User: Which surface of the NlpC/P60 domain-containing protein does this 74-residue minibinder cover?

Target: MKLTIGERIANAACEWLGTPYQNNAMVKGKGVDCSYLLVAAVVDSGLMNIADFNIENYSNEWHLHRSEEKYLKYVKQVADEVPFDDLRIGDFLLYQYGRCISHGAIYIGNNLVIHAFVDLGVILSSIDDVLFYDAKGKSRLRAVYRFRKGGK

Starting binder: MSHLSPEERKKYSIYLKQVIAEAFNYADEVYEQSPLPFWPNVILILEKLKEFMEENGDPSIEEIKKFLESLKNQ

Advisor: It covers a largely hydrophobic patch of strands and loops, formed by target Y97, F117, V118, L120 and L131 and bordered by charged R99, D119, D129 and R140. Two binder helices and their connecting loop lie across it. All structures and outcomes here are computed, and none is confirmed by experiment.

User: What do the binder mutations Y31E and I43E do together?

Advisor: Predicted binding is improved, making this variant the incumbent, the best so far and the base for further mutations. On helix 1, E31 keeps tyrosine's contacts with target G98 and R99, adding a salt bridge to R99 and a hydrogen bond to its backbone. On helix 2, position 43 trades target V118 for a hydrogen bond to N23, while binder L46 picks up V118. Either mutation could be responsible.

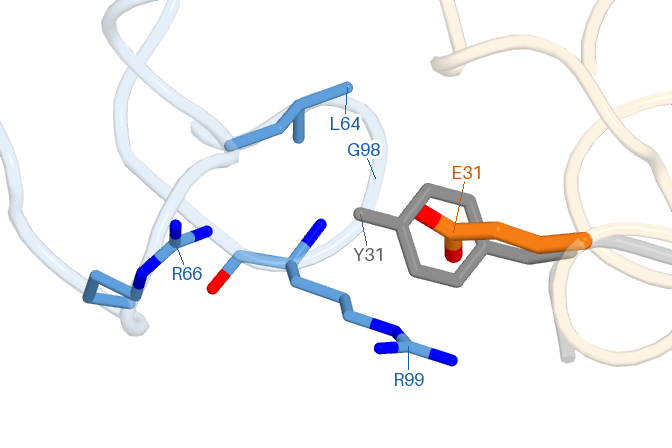
Y31E, with the old side chain gray, the new one orange, and target L64, R66, G98 and R99 blue. Each close-up shows one of several predicted models, with close polar atoms joined by dashes; the text goes by what most predictions agree on, which may be fewer bonds.

User: What about D28S on helix 1?

Advisor: Computed binding goes down sharply. Aspartate forms a salt bridge with target R140, whereas short, neutral serine finds no lasting partner.

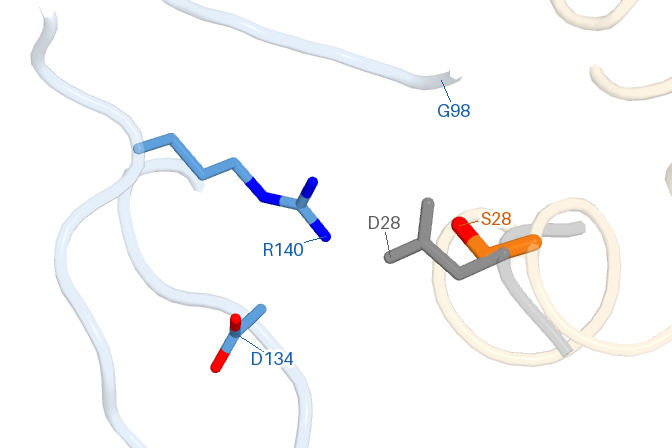
D28S beside target G98, D134 and R140.

User: And P37W in the loop, with F38M on helix 2?

Advisor: This variant is predicted to bind worse. P37 rests against target L64, and F38 against Y97 and G98. Neither replacement holds a contact, the binder shifts, and its W39 loses target Y97 and a hydrogen bond to S102. Proline's rigidity or phenylalanine's flat ring may help seat helix 2.

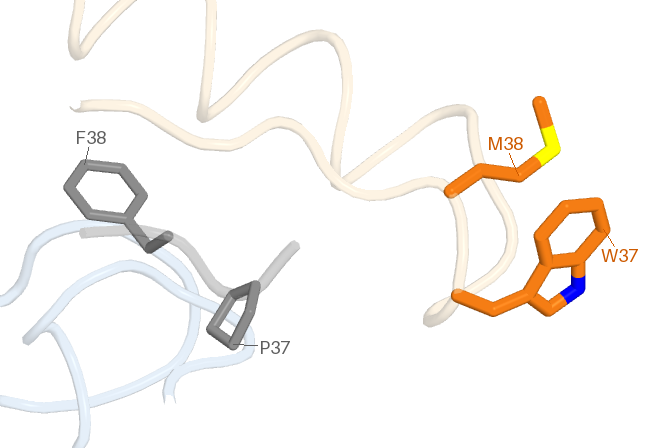
P37W and F38M, with the old binder overlaid on the new pose.

User: How does F24W on helix 1 fare?

Advisor: Predicted binding is greatly reduced. Tryptophan keeps phenylalanine's contacts with target Y97 and F117 and adds L131, but binder I20 loses L131 and binder L46 loses V118. The larger ring probably disturbs the surrounding fit.

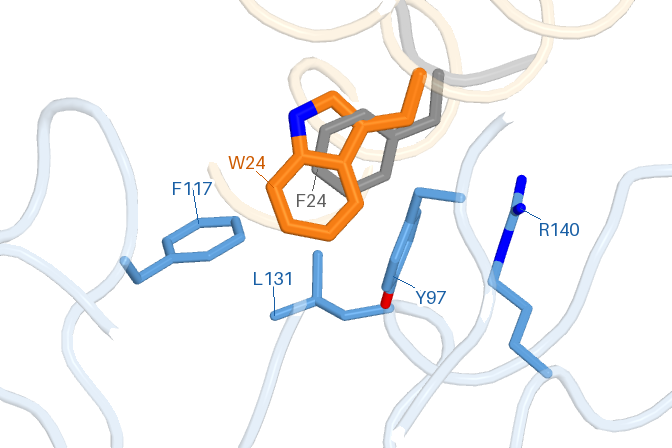
F24W among target Y97, F117, L131 and R140.

User: What happens with N25D and D28E, on the same helix?

Advisor: The pair is predicted to be deleterious. D25 retains asparagine's contacts with target A135 and adds a salt bridge to R140. E28 still pairs with R140 and also reaches G98. These gains leave the decline unexplained.

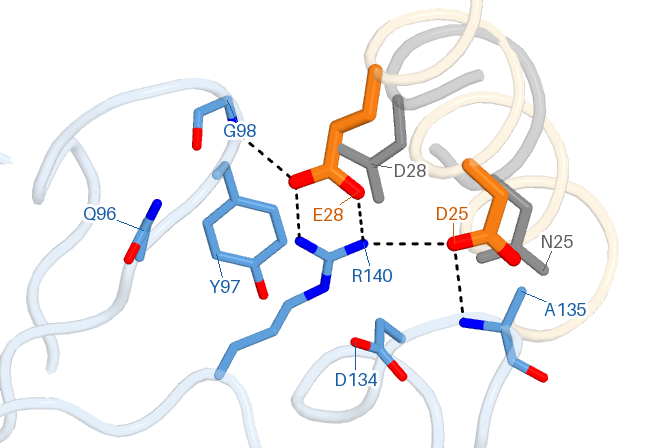
N25D and D28E near target G98, A135 and R140.

User: And E31Q?

Advisor: Predicted binding is essentially unchanged, and the incumbent keeps E31. Glutamine only grazes target R99, giving up the salt bridge, the backbone hydrogen bond and the G98 contact. A charge here therefore seems dispensable.

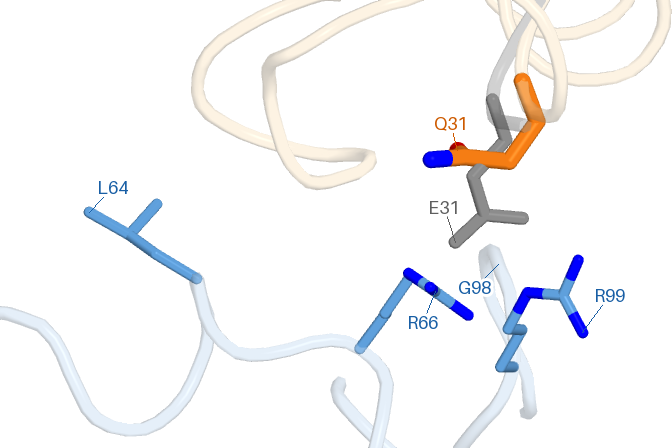
E31Q beside target G98 and R99.

User: What does S13M on helix 1 do?

Advisor: Computed binding goes up, and M13 joins the incumbent. Serine has no consistent partner, while methionine reaches target L120. Its long, nonpolar side chain plausibly covers more of the hydrophobic patch.

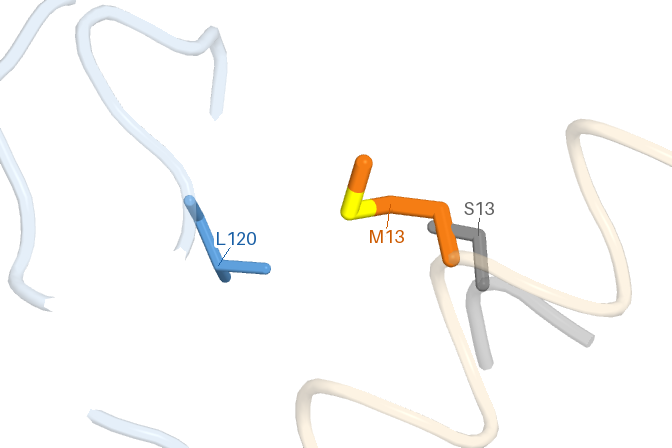
S13M beside target L120.

User: How about D28Y with P40Q?

Advisor: This variant is predicted to bind far worse. In the incumbent, D28 pairs with target R140, and P40 on helix 2 brushes target H63. The mutated binder cannot be placed reliably, so its contacts are unknown and neither mutation can be singled out.

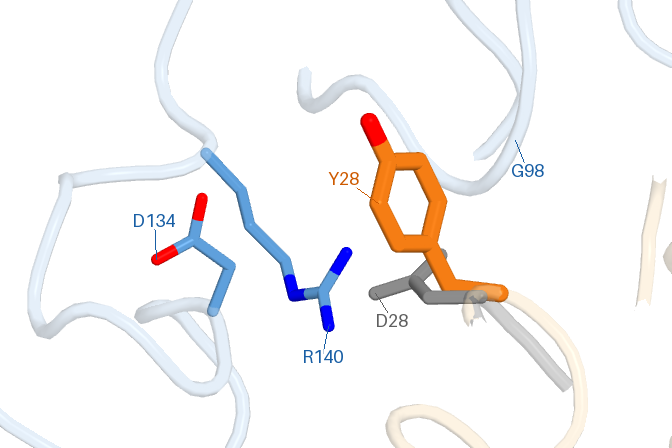
D28Y with target G98, D134 and R140.

User: And I20L on helix 1?

Advisor: It is predicted to be neutral, so I20 stays. Both isomers nestle against target F117, L120 and L131, suggesting that hydrophobic bulk matters more here than branching.

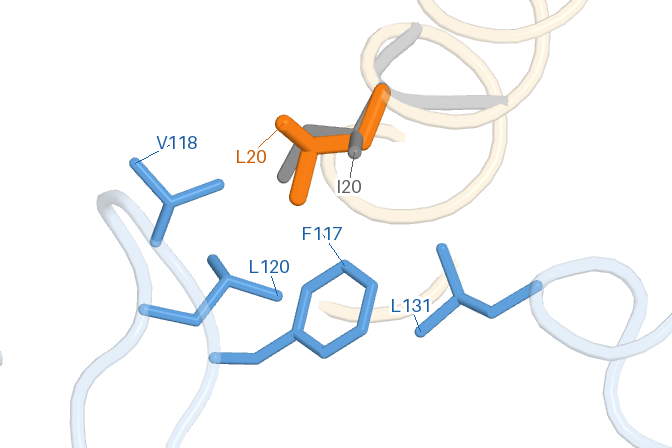
I20L among target F117, V118, L120 and L131.

User: What about E32W on helix 1 with L46K on helix 2?

Advisor: Computed binding falls steeply. W32 forfeits glutamate's salt bridge to target R99. K46 pairs with target D119 but gives up leucine's packing against V118 and D119. Binder W39 and E43 also lose contacts. The new charge pair apparently cannot offset these losses, though each mutation's share is unclear.

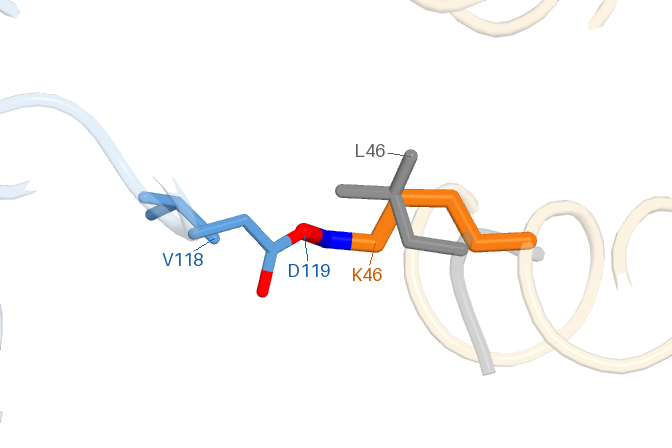
L46K beside target V118 and D119.

User: What does D28E do alone?

Advisor: Predicted binding is reduced. The salt bridge to target R140 survives and a hydrogen bond to the G98 backbone appears. However, binder A21 loses target V130, and binder W39 loses F117 and its bond to the S102 backbone, though it now leans against S102. The extra methylene may nudge the helices out of place.

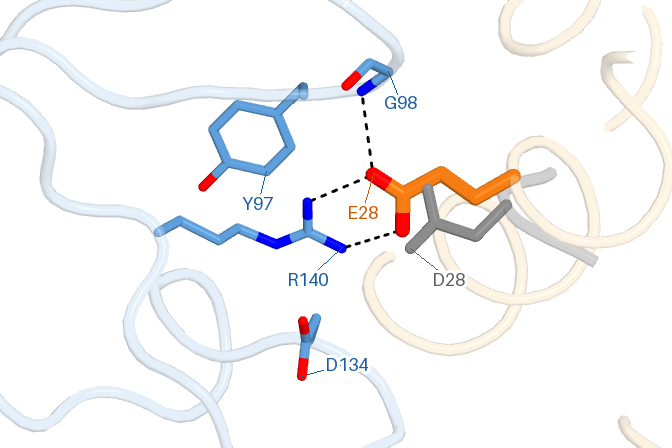
D28E near target Y97, G98, D134 and R140.

User: And F24W, now with M13 present?

Advisor: It is again predicted to be strongly deleterious. As before, tryptophan gains target L131 while binder I20 loses it, and this time binder W39 loses target F117. Crowding remains a likely cause.

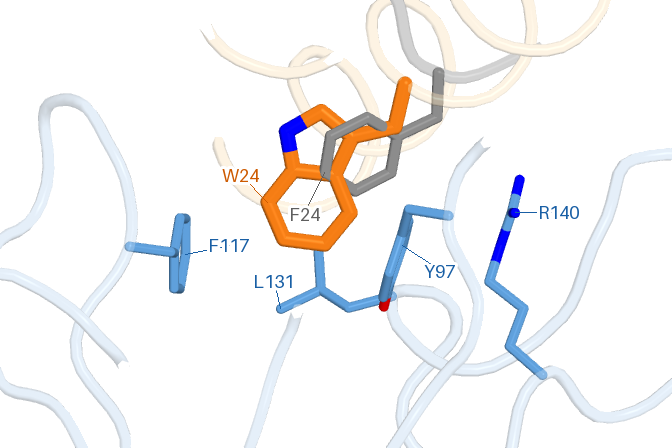
F24W with target Y97, F117, L131 and R140.

User: How does D28W fare?

Advisor: Computed binding drops substantially. Tryptophan lies against target G98 and R99 but cannot replace the salt bridge to R140. Taken with serine and glutamate, this suggests position 28 needs both negative charge and short reach.

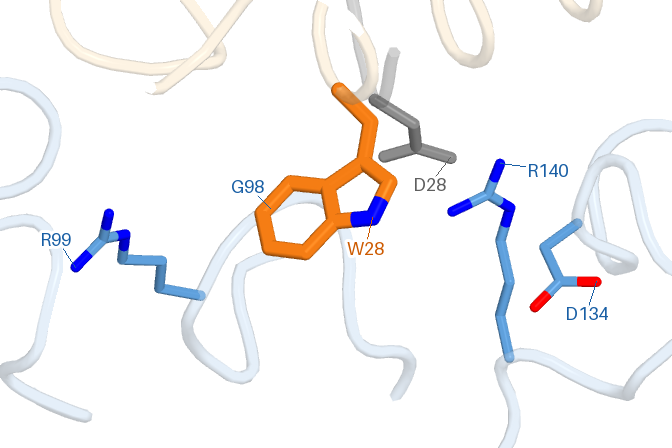
D28W near target G98, R99, D134 and R140.

User: What about K17R on helix 1?

Advisor: The variant is predicted to bind much worse. Arginine preserves lysine's salt bridge to target D129, hydrogen bond to the L124 backbone and contact with L131. It loses the hydrogen bond to S125 and the packing against D129, and binder M13 and L16 both leave target L120. Its broad tip may fit poorly where lysine's compact amine sits.

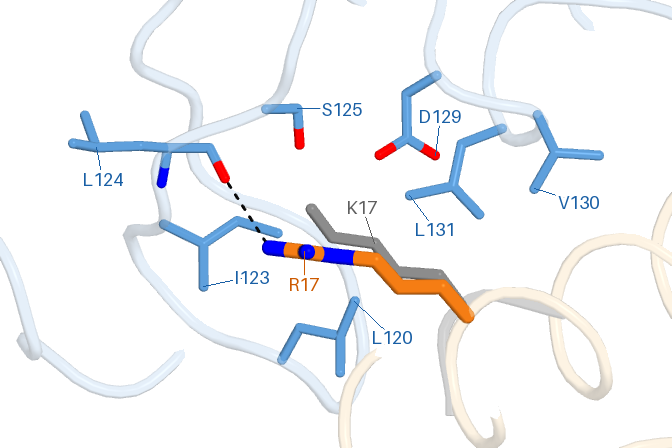
K17R among target L120, L124, S125, D129 and L131.

User: And L16F with E32Y, both on helix 1?

Advisor: Predicted binding is reduced. F16 keeps leucine's contact with target L120 and adds D119, while Y32 touches target R99 without glutamate's salt bridge. That lost pairing may matter, but no variant isolates it.

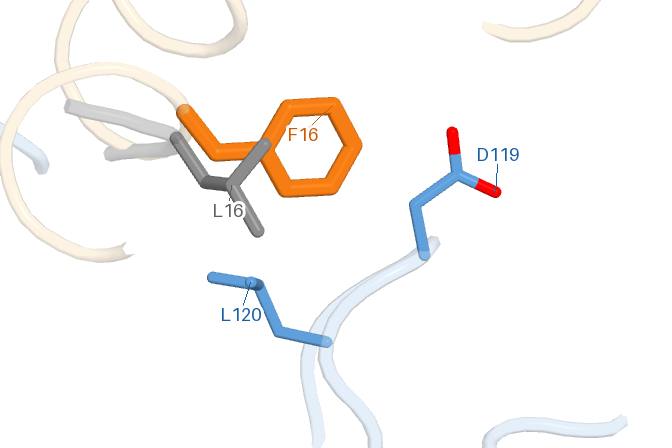
L16F beside target D119 and L120.

User: What does F24A do?

Advisor: It is predicted to be beneficial, and A24 enters the incumbent. Alanine keeps target Y97 but loses F117. Binder N25 gains contact with target D134 and a hydrogen bond to R140, and binder D28 bonds to the G98 backbone. Both hydrogen bonds also appear with F24W, so they cannot alone explain the gain. A small residue may let helix 1 settle without crowding.

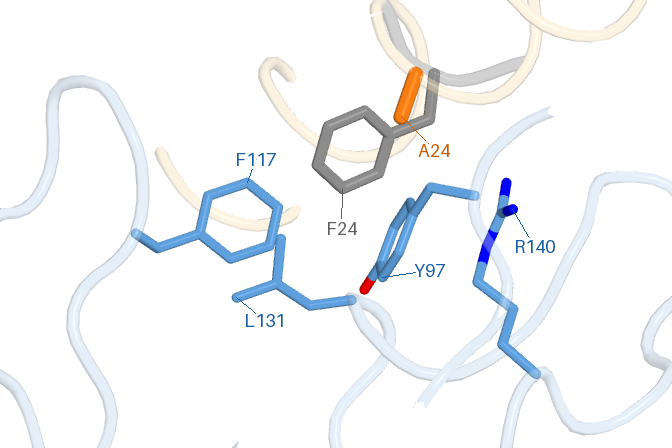
F24A among target Y97, F117, L131 and R140.

User: And E31S with E43I?

Advisor: Computed binding goes down, so both glutamates stay. S31 loses glutamate's hold on target G98 and R99, and I43 only skims V118, which E43 rests against. Since E31Q is neutral, position 43 may matter more, but it is never mutated alone.

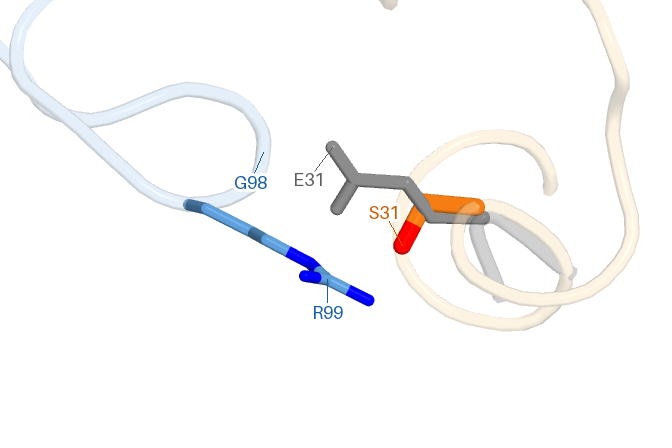
E31S beside target G98 and R99.

User: Which design ranks highest overall?

Advisor: The variant carrying S13M, F24A, Y31E and I43E. It is predicted to bind far better than the start, with a confidently modelled interface.

Final binder: MSHLSPEERKKYMIYLKQVIAEAANYADEVEEQSPLPFWPNVELILEKLKEFMEENGDPSIEEIKKFLESLKNQ

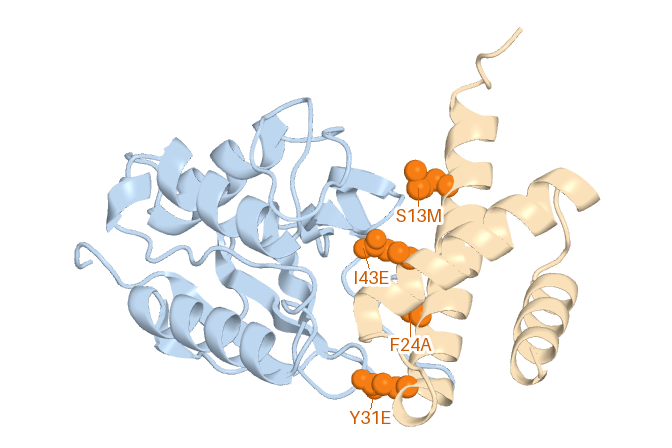
The final complex, with the target pale blue, the binder pale orange and the mutated side chains as orange spheres.

User: What does this target want from a binder?

Advisor: The predictions favor nonpolar side chains over the central patch: isoleucine or leucine at binder position 20, aromatic F38 and W39 around target Y97, and L46 against target V118. Methionine is preferred to serine at 13, although its L120 contact is not evident in the final complex. At 24, small alanine beats either ring tried.

Around the rim, they favor closely fitted polar groups, above all lysine at 17 for target L124, S125 and D129, and aspartate at 28 for target R140. Binder N25 bonds to target A135 and R140, binder K50 pairs with target D119, and glutamates at 31 and 43 are favored as a pair.

They disfavor tryptophan at 24, arginine at 17 and every replacement tried at 28. Changing P37 with F38, or replacing E32, also looks risky, though that evidence comes only from paired mutations. Even a mutation that conserves charge or adds contacts can lower predicted binding on this surface.